# Helices against a sheet: recognizing a FixH family protein

A surface built from β-strands poses an awkward problem for a helical binder. Exposed nonpolar side chains have to be covered by a partner of quite different shape, while any charge or backbone group that loses its water needs something in return. Here the surface belongs to a FixH family protein from Methylobacterium, and the partner is a 76-residue minibinder. All structures and effects on binding described here are computed predictions, and none is measured.

Target sequence: MGTGVALASSFSRGSSDPYAFELVEREVKQGYGTTILVRLVDERTGKVVPDAVLFISRIDMSPHGMAAMTAPLELQADTMPGYYRFETDLSMEGAWALTLAAKIPGHPNPIQRRLVLQAVP

Starting binder sequence: SREKLIERLVDANMPRLSRGVPPGEVPRLRNFVRDTLRALYAMADDMGLSRGETELIVRRFLKNVLEAVQAQLRKQ

Co-folded model of the target and the binder:
């Protein structure tokens, strides 16, 4: 296996699949009933991807080594295609990892991203 | 086996998921659900998720598929 080929592939990962989840805000309030808003964008055009079907959503405190510390994620009805609004209960301040995956009909590869957000007072 | 589990899940859910879907489109919907479940279980395994947590994620995905299909049918 060519080392140079593998390195080039890892450095160009965004160019082979232009879709990415983005946090609308990276800081959210620690506590109950906190809203997390995410969008799925085509990075080449800046437009949201309106027809993906979410199949993984999980939040945990793995950035603090506590991957078993999870919180509920309740996907809310949203009138804006391409946006995913969750209500959650973040029991602790600090970094939380949000893992998301979706599939676009007709697109062969799942879209996956691990996003880190901060729960603040 | 995992593939047999996925085929049983697809078979069990297609009647509900395909309600109102044109017959010519049903095979495409079936393939989408099957392929996405494969990706789901592979990712759940990579993440080390428990069986219970994985089952909840599967249920949420199937609900999301149903909602997506119904939204598309309303545009017709």
């Amino acid at each position: 296996m060519g080392t140079g080929v593998a390195l080039a592939s890892s450095f160009s990962r965004g160019s082979s699949d232009p879709y990415a989840f983005e946090l609308v805000e990276r800081e959210v309030k620690q506590g109950y009933g906190t809203t997390i808003l995410v969008r799925l964008v085509d990075e080449r055009t800046g437009k949201v991807v309106p027809d993906a079907v979410l199949f993984i959503s999980r939040i945990d405190m793995s950035p603090h080594g506590m991957a078993a510390m999870t919180a509920p994620l309740e996907l809310q009805a949203d009138t804006m295609p391409g946006y995913y609004r969750f209500e959650t209960d973040l029991s602790m301040e600090g970094a939380w990892a949000l893992t998301l995956a979706a599939k676009i009909p007709g697109h062969p590869n799942p879209i996956q991203r691990r996003l880190v957000l901060q729960a603040v007072p | 086996s995992r593939e047999k589990l996925i085929e049983r899940l697809v078979d069990a859910n297609m009647p509900r998921l395909s309600r109102g879907v044109p017959p010519g489109e049903v095979p495409r919907l079936r393939n989408f659900v099957r392929d996405t479940l494969r990706a789901l279980y592979a990712m759940a395994d990579d993440m080390g998720l428990s069986r219970g947590e994985t089952e909840l994620i599967v249920r949420r995905f199937l609900k999301n598929v149903l909602e997506a299909v119904q939204a598309q049918l309303r545009k017709q």

In the starting model, binder helices 2 and 3 lie across the target strand that runs from Val53 to Arg58, and helix 2 also reaches target residues between Thr99 and Gln112. Every change is made in the binder. Each mutant is built from, and compared with, the best design so far, called the template.

## The loop and the rim of helix 3

Leu49→Tyr alters the loop between helices 2 and 3, where leucine rests against the target's Arg58. As a result of this change, much predicted affinity is lost, and leucine stays. Tyrosine still lies against the same arginine, so the contacts alone do not explain the loss.

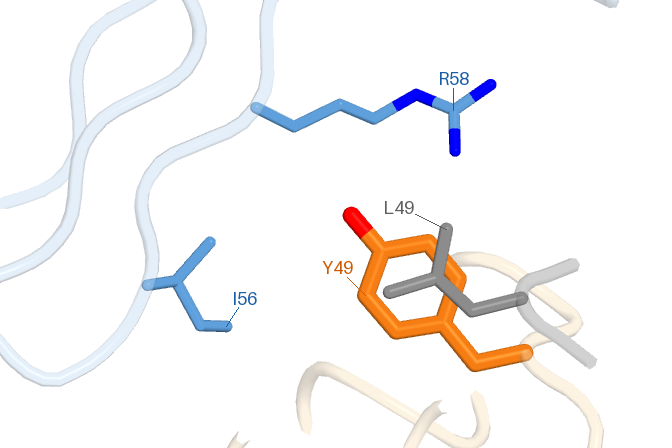
Leu49→Tyr beside target Ile56 and Arg58, with the old side chain in gray, the new one in orange and target residues in blue. Each close-up shows one of several predicted models, with close polar atoms joined by dashes; only those that persist from model to model count as bonds in the text.

Glu67→Arg reverses a charge on helix 3, at a position with no lasting target contact. Modelled binding improves over the template, and the mutant takes its place. Arginine only grazes the target's Leu75, Gln76 and Ala77. Its longer reach or its charge may help, but such light contact does not settle the cause.

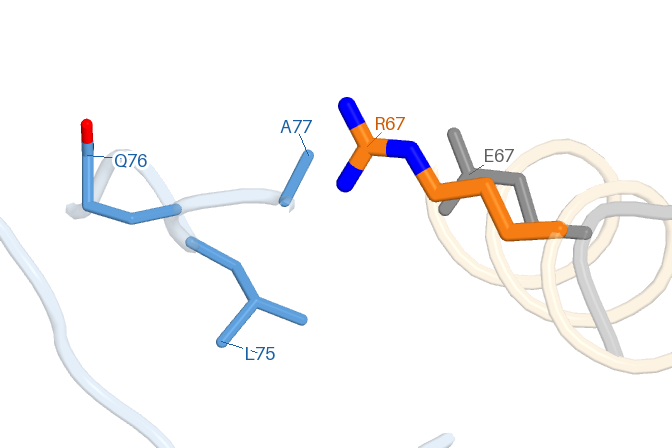
Glu67→Arg with target Leu75, Gln76 and Ala77.

## The face of helix 2

Met43→Ile replaces a side chain lying among the target's Phe55, Ala101, Pro110 and Gln112. Once this change is made, binding is expected to decrease relative to the template, which keeps methionine. Isoleucine holds on to target Phe55 and Gln112 and picks up Ile56, but gives up Ala101 and Pro110. A shorter, β-branched side chain probably follows this surface less well than a flexible one.

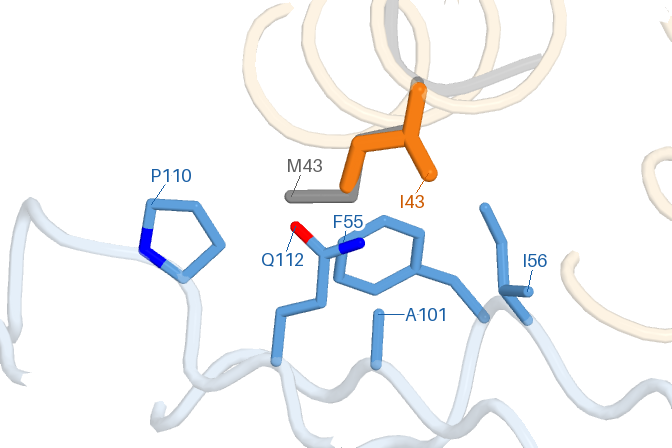
Met43→Ile among target Phe55, Ile56, Ala101, Pro110 and Gln112.

Phe32→Leu exchanges the ring that meets the target's Val53, Lys103 and Pro105 for an aliphatic group. The predicted effect on binding is strongly unfavorable, and phenylalanine is retained. The mutant cannot be placed reliably on the target. Nonpolar character alone seems insufficient here, perhaps because a flat ring covers the proline and the hydrocarbon part of the lysine more fully.

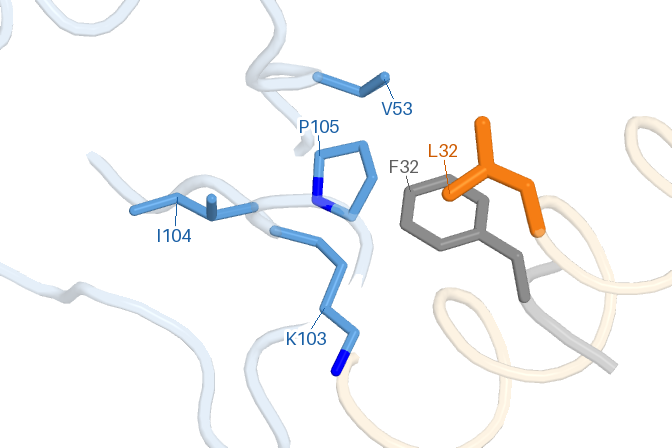
Phe32→Leu with target Val53, Lys103, Ile104 and Pro105.

Thr36→Phe falls one turn along the helix, where threonine touches the target's Phe55 and Lys103. The change likely disfavors complex formation by a wide margin and is set aside. No dependable bound arrangement emerges, and a plausible reading is that the helix passes too close to the target to admit a ring.

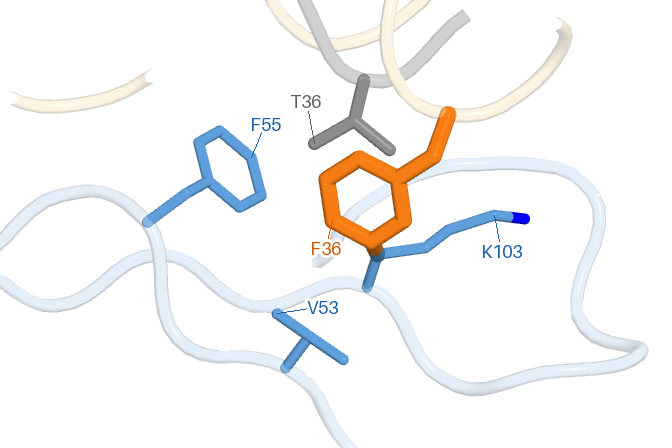
Thr36→Phe with target Val53, Phe55 and Lys103.

## The far end of helix 3, and the scaffold behind

Ala68→Tyr enlarges a helix 3 side chain that just brushes the target's Val53. As a result, predicted affinity is gained, and the template now carries both Arg67 and Tyr68. The tyrosine lies against target Asp51, Val53 and Pro105, while the binder's Lys75 forms a new salt bridge with that aspartate. The ring probably fills space that alanine leaves open, and may steady the end of the helix enough for the ion pair to form.

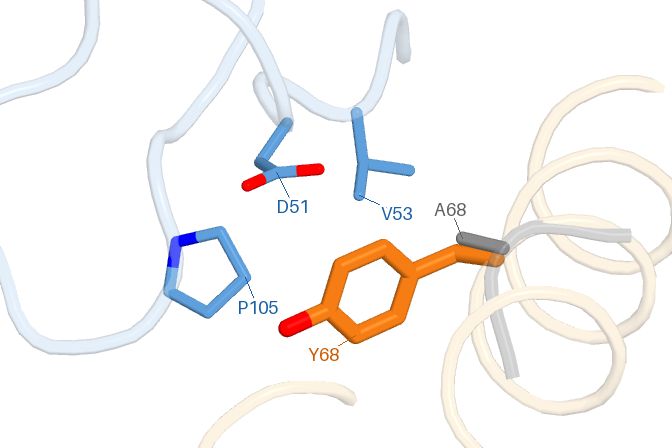
Ala68→Tyr with target Asp51, Val53 and Pro105.

Lys4→Ala removes a charge from helix 1, at a residue with no persistent contact across the interface. Computed binding holds steady, and the template is unchanged. Alanine does not engage the target either, which is consistent with a position outside the site.

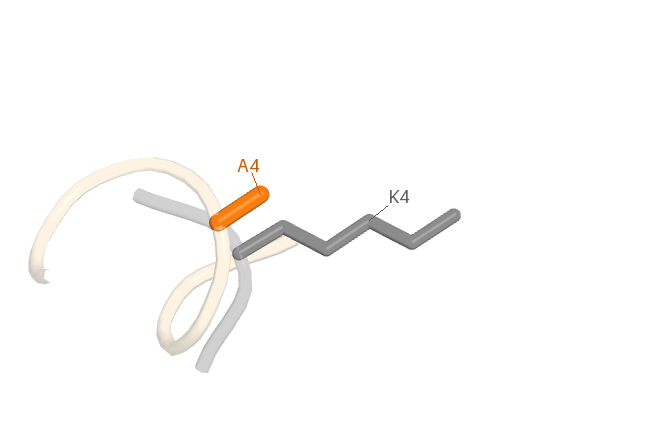
Lys4→Ala, with no target residue near enough to be drawn.

## Along the central strand

Asn64→Val replaces a helix 3 amide that hydrogen-bonds to the backbone of the target's Leu54. With valine in place, binding is expected to fall far below that of the template, so asparagine remains. The prediction yields no trustworthy placement of the binder. Valine's side chain cannot form hydrogen bonds, and the binder may thus lose a directional contact that fixes its register along the strand.

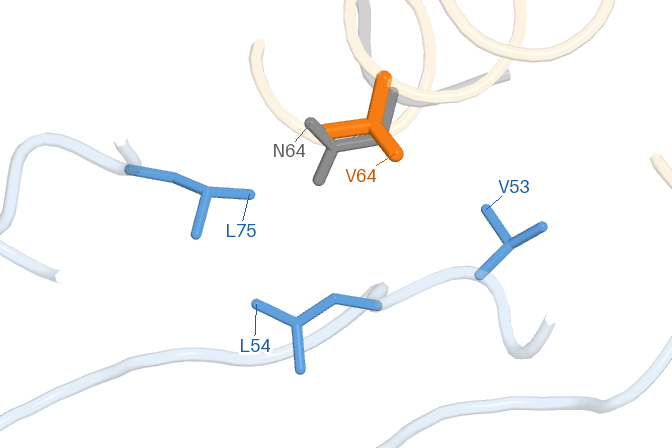
Asn64→Val, with the mutant laid onto the template's pose, beside target Val53, Leu54 and Leu75.

Leu40→Ile moves the branch point of a helix 2 side chain that sits on the target's Phe55. The computed verdict is strongly unfavorable, and leucine is kept. Isoleucine still meets the ring, but binder Met47 leaves target Thr99, and the salt bridge from binder Lys75 to target Asp51 disappears. Branching next to the backbone may shift the helices enough to disturb both ends of the interface.

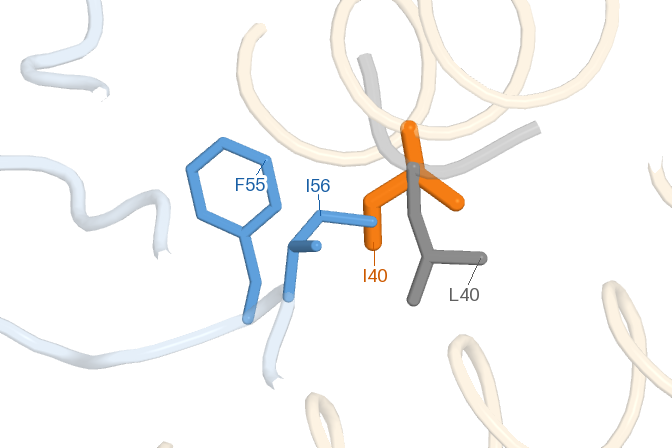
Leu40→Ile with target Phe55 and Ile56.

Asn64→His puts an imidazole in place of the amide bonded to the target's Leu54 backbone. It likely hinders complex formation severely and is not adopted. As with valine, the bound orientation is uncertain. Histidine can donate and accept hydrogen bonds, so the two mutants together suggest that asparagine's size and geometry matter along with its polarity.

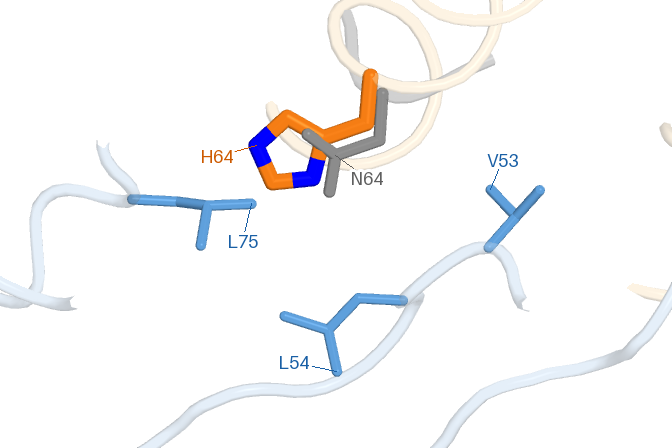
Asn64→His, with the mutant laid onto the template's pose, beside target Val53, Leu54 and Leu75.

## Around the target's Pro105 loop

Gln72→Tyr introduces a ring on helix 3 where glutamine lightly touches the target's Asp51. As a result, modelled affinity drops sharply, and the template keeps glutamine. The new tyrosine settles on target Pro105, and binder Lys75 presses against target Asp51. However, the binder's Phe32 and Tyr68 both lose the proline, and its Asn64 loses the backbone hydrogen bond. The added ring appears to compete for a surface that is already well covered.

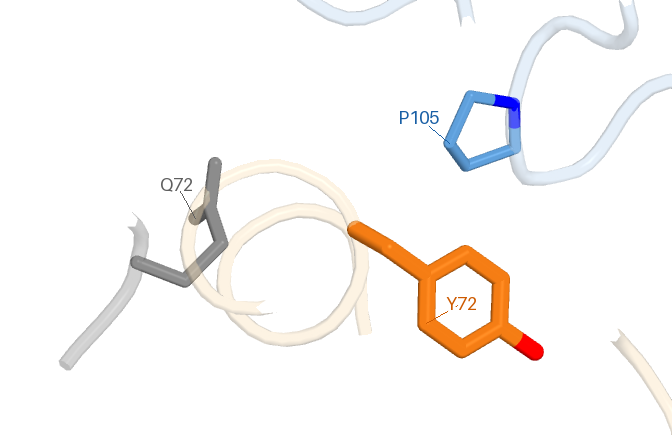
Gln72→Tyr beside target Pro105, with the old binder laid onto the new pose.

Phe32→Tyr adds a hydroxyl to the helix 2 ring facing the target's Val53, Lys103 and Pro105. Predicted binding deteriorates greatly versus the template, and phenylalanine again stays. Tyrosine preserves these contacts and even hydrogen-bonds to the backbone of target Lys103, but binder Lys75 loses its salt bridge to target Asp51. The local contacts do not account for so large a penalty. Taken with the leucine mutant, the result suggests a closely fitted site, where accommodating a hydroxyl may displace the binder.

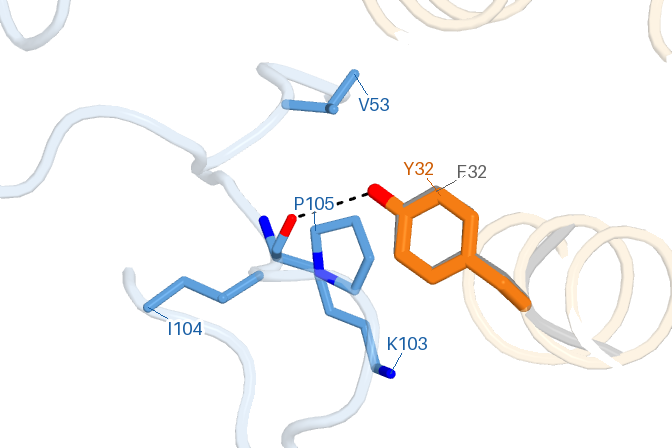
Phe32→Tyr with target Val53, Lys103, Ile104 and Pro105.

## The end of helix 2

Met43→His places a polar ring where methionine, in the current template, contacts the target's Phe55, Ile56, Ala101 and Gln112. Once histidine is present, binding is expected to decrease steeply, and the change is dropped. The model finds no convincing way to seat this mutant. Like isoleucine, histidine lacks methionine's flexibility, and burying its polar nitrogens probably adds a further cost.

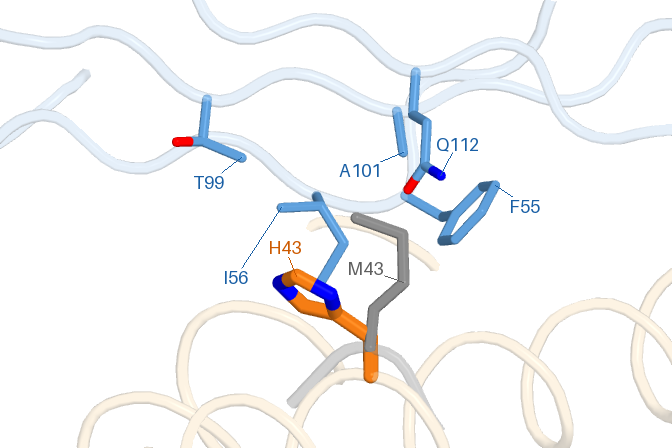
Met43→His, with the mutant laid onto the template's pose, among target Phe55, Ile56, Thr99, Ala101 and Gln112.

Met47→Leu lies a turn further on, where methionine leans on the target's Arg58 and Thr99. The predicted effect on binding is about neutral, and the template retains methionine. Leucine makes only glancing contact with the threonine, which suggests that close packing at this edge contributes little.

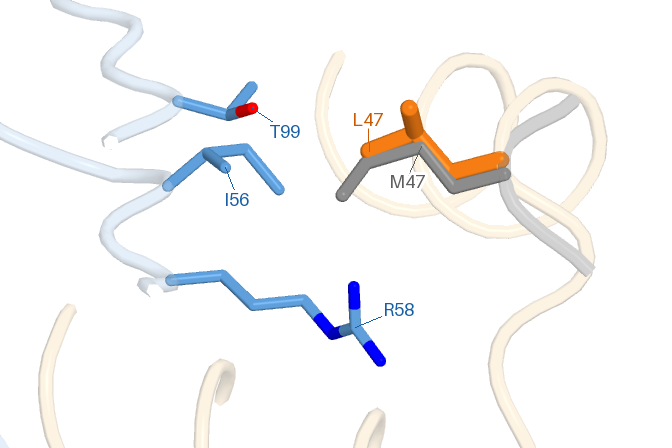
Met47→Leu with target Ile56, Arg58 and Thr99.

## The rings of helix 3, and the start of helix 2

Tyr68→Leu substitutes an aliphatic side chain for the ring spanning the target's Asp51, Val53 and Pro105. This likely makes complex formation much less favorable, so tyrosine is carried forward. Leucine skims the aspartate and valine and misses the proline. Binder Met47 gains contact with target Ile56, but the salt bridge from binder Lys75 is gone. Leucine thus resembles the original alanine, supporting the inference that this position needs the reach and breadth of a ring.

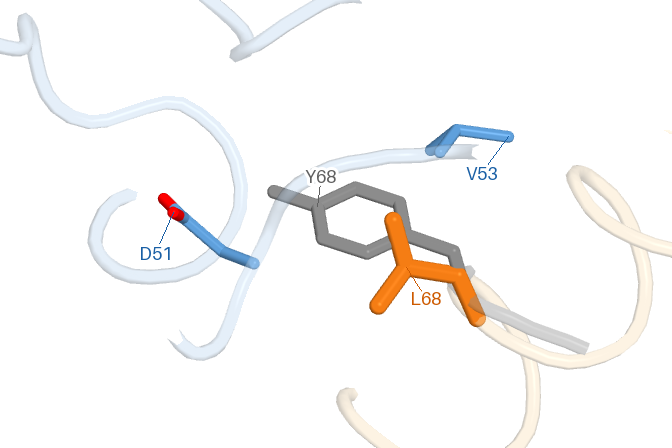
Tyr68→Leu beside target Asp51 and Val53, with the old binder laid onto the new pose.

Phe61→His changes the helix 3 ring that covers the target's Val53 and Phe55. Modelled binding worsens by a large margin, and the template stands. No reliable complex is predicted. A smaller, more polar ring probably gives up water here without finding a hydrogen-bond partner in return.

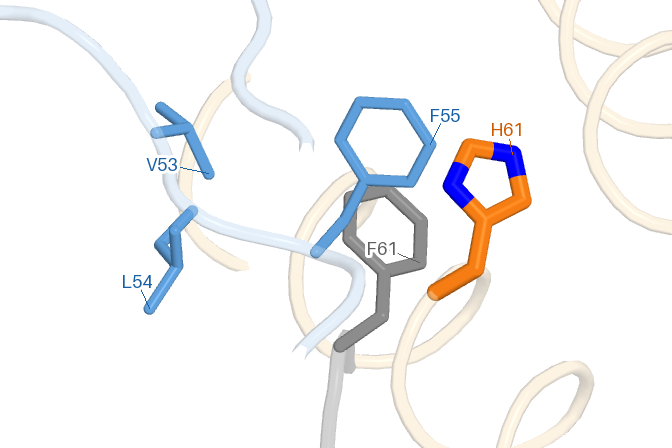
Phe61→His with target Val53, Leu54 and Phe55.

Glu25→Gly removes a side chain early in helix 2 that has no regular contact with the target. With this change, binding is expected to stay roughly level with the template, which keeps glutamate. Glycine likewise makes no sustained contact, so the position appears to play little part in recognition.

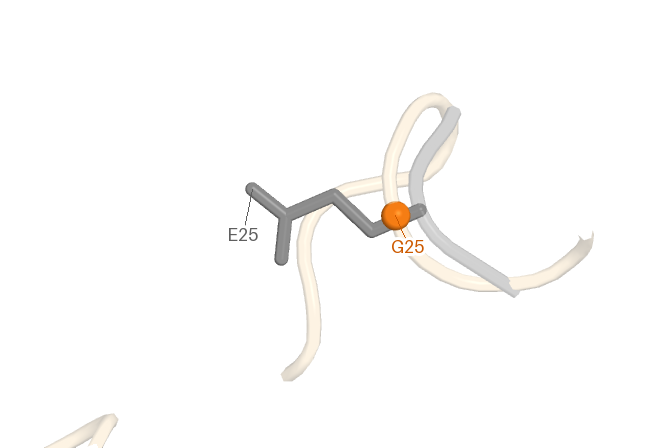
Glu25→Gly, with no target residue near enough to be drawn.

## The interface as a whole

The best design of the series is Glu67→Arg + Ala68→Tyr. Its predicted binding ranks far above that of the starting binder, and its interface is modelled with confidence.

Final binder sequence: SREKLIERLVDANMPRLSRGVPPGEVPRLRNFVRDTLRALYAMADDMGLSRGETELIVRRFLKNVLRYVQAQLRKQ

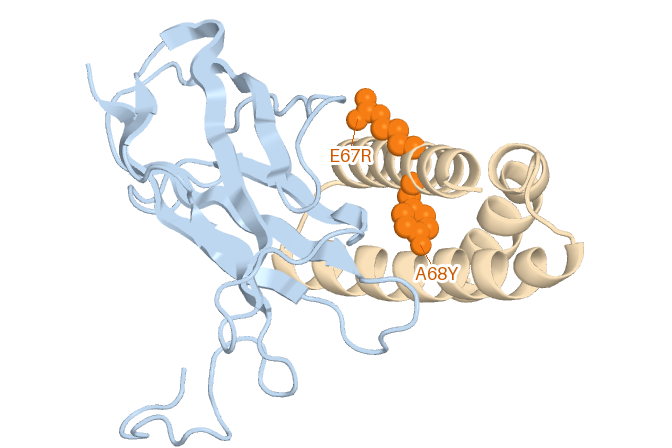
The whole final complex, with the target in pale blue, the binder in pale orange and the side chains of Glu67→Arg + Ala68→Tyr as orange spheres.

The predictions favor a closely fitted, largely nonpolar cover over the target's Val53, Phe55 and Ile56. On the binder, this means a nonpolar ring at Phe61, a flexible chain at Met43, leucine in preference to isoleucine at position 40, and a compact residue at Thr36. Toward the target's Pro105 they favor two distinct binder rings, the unsubstituted Phe32 and the longer Tyr68.

Polar contacts complete the favored arrangement. Binder Asn64 bonds to the backbone of target Leu54, and salt bridges flank the site, from binder Glu53 to target Arg58 and from binder Lys75 to target Asp51, although neither pair is changed directly. At the binder's rim, arginine is preferred to glutamate at position 67 and leucine to tyrosine at 49, while positions 4, 25 and 47 tolerate the changes tried.

The models argue against bulk at binder position 36, polar rings at 32, 43 or 61, leucine in place of the rings at 32 or 68, loss of the amide at 64, and a competing ring at 72. On this surface, a new contact is best judged by what happens to the rest of the predicted interface when it forms.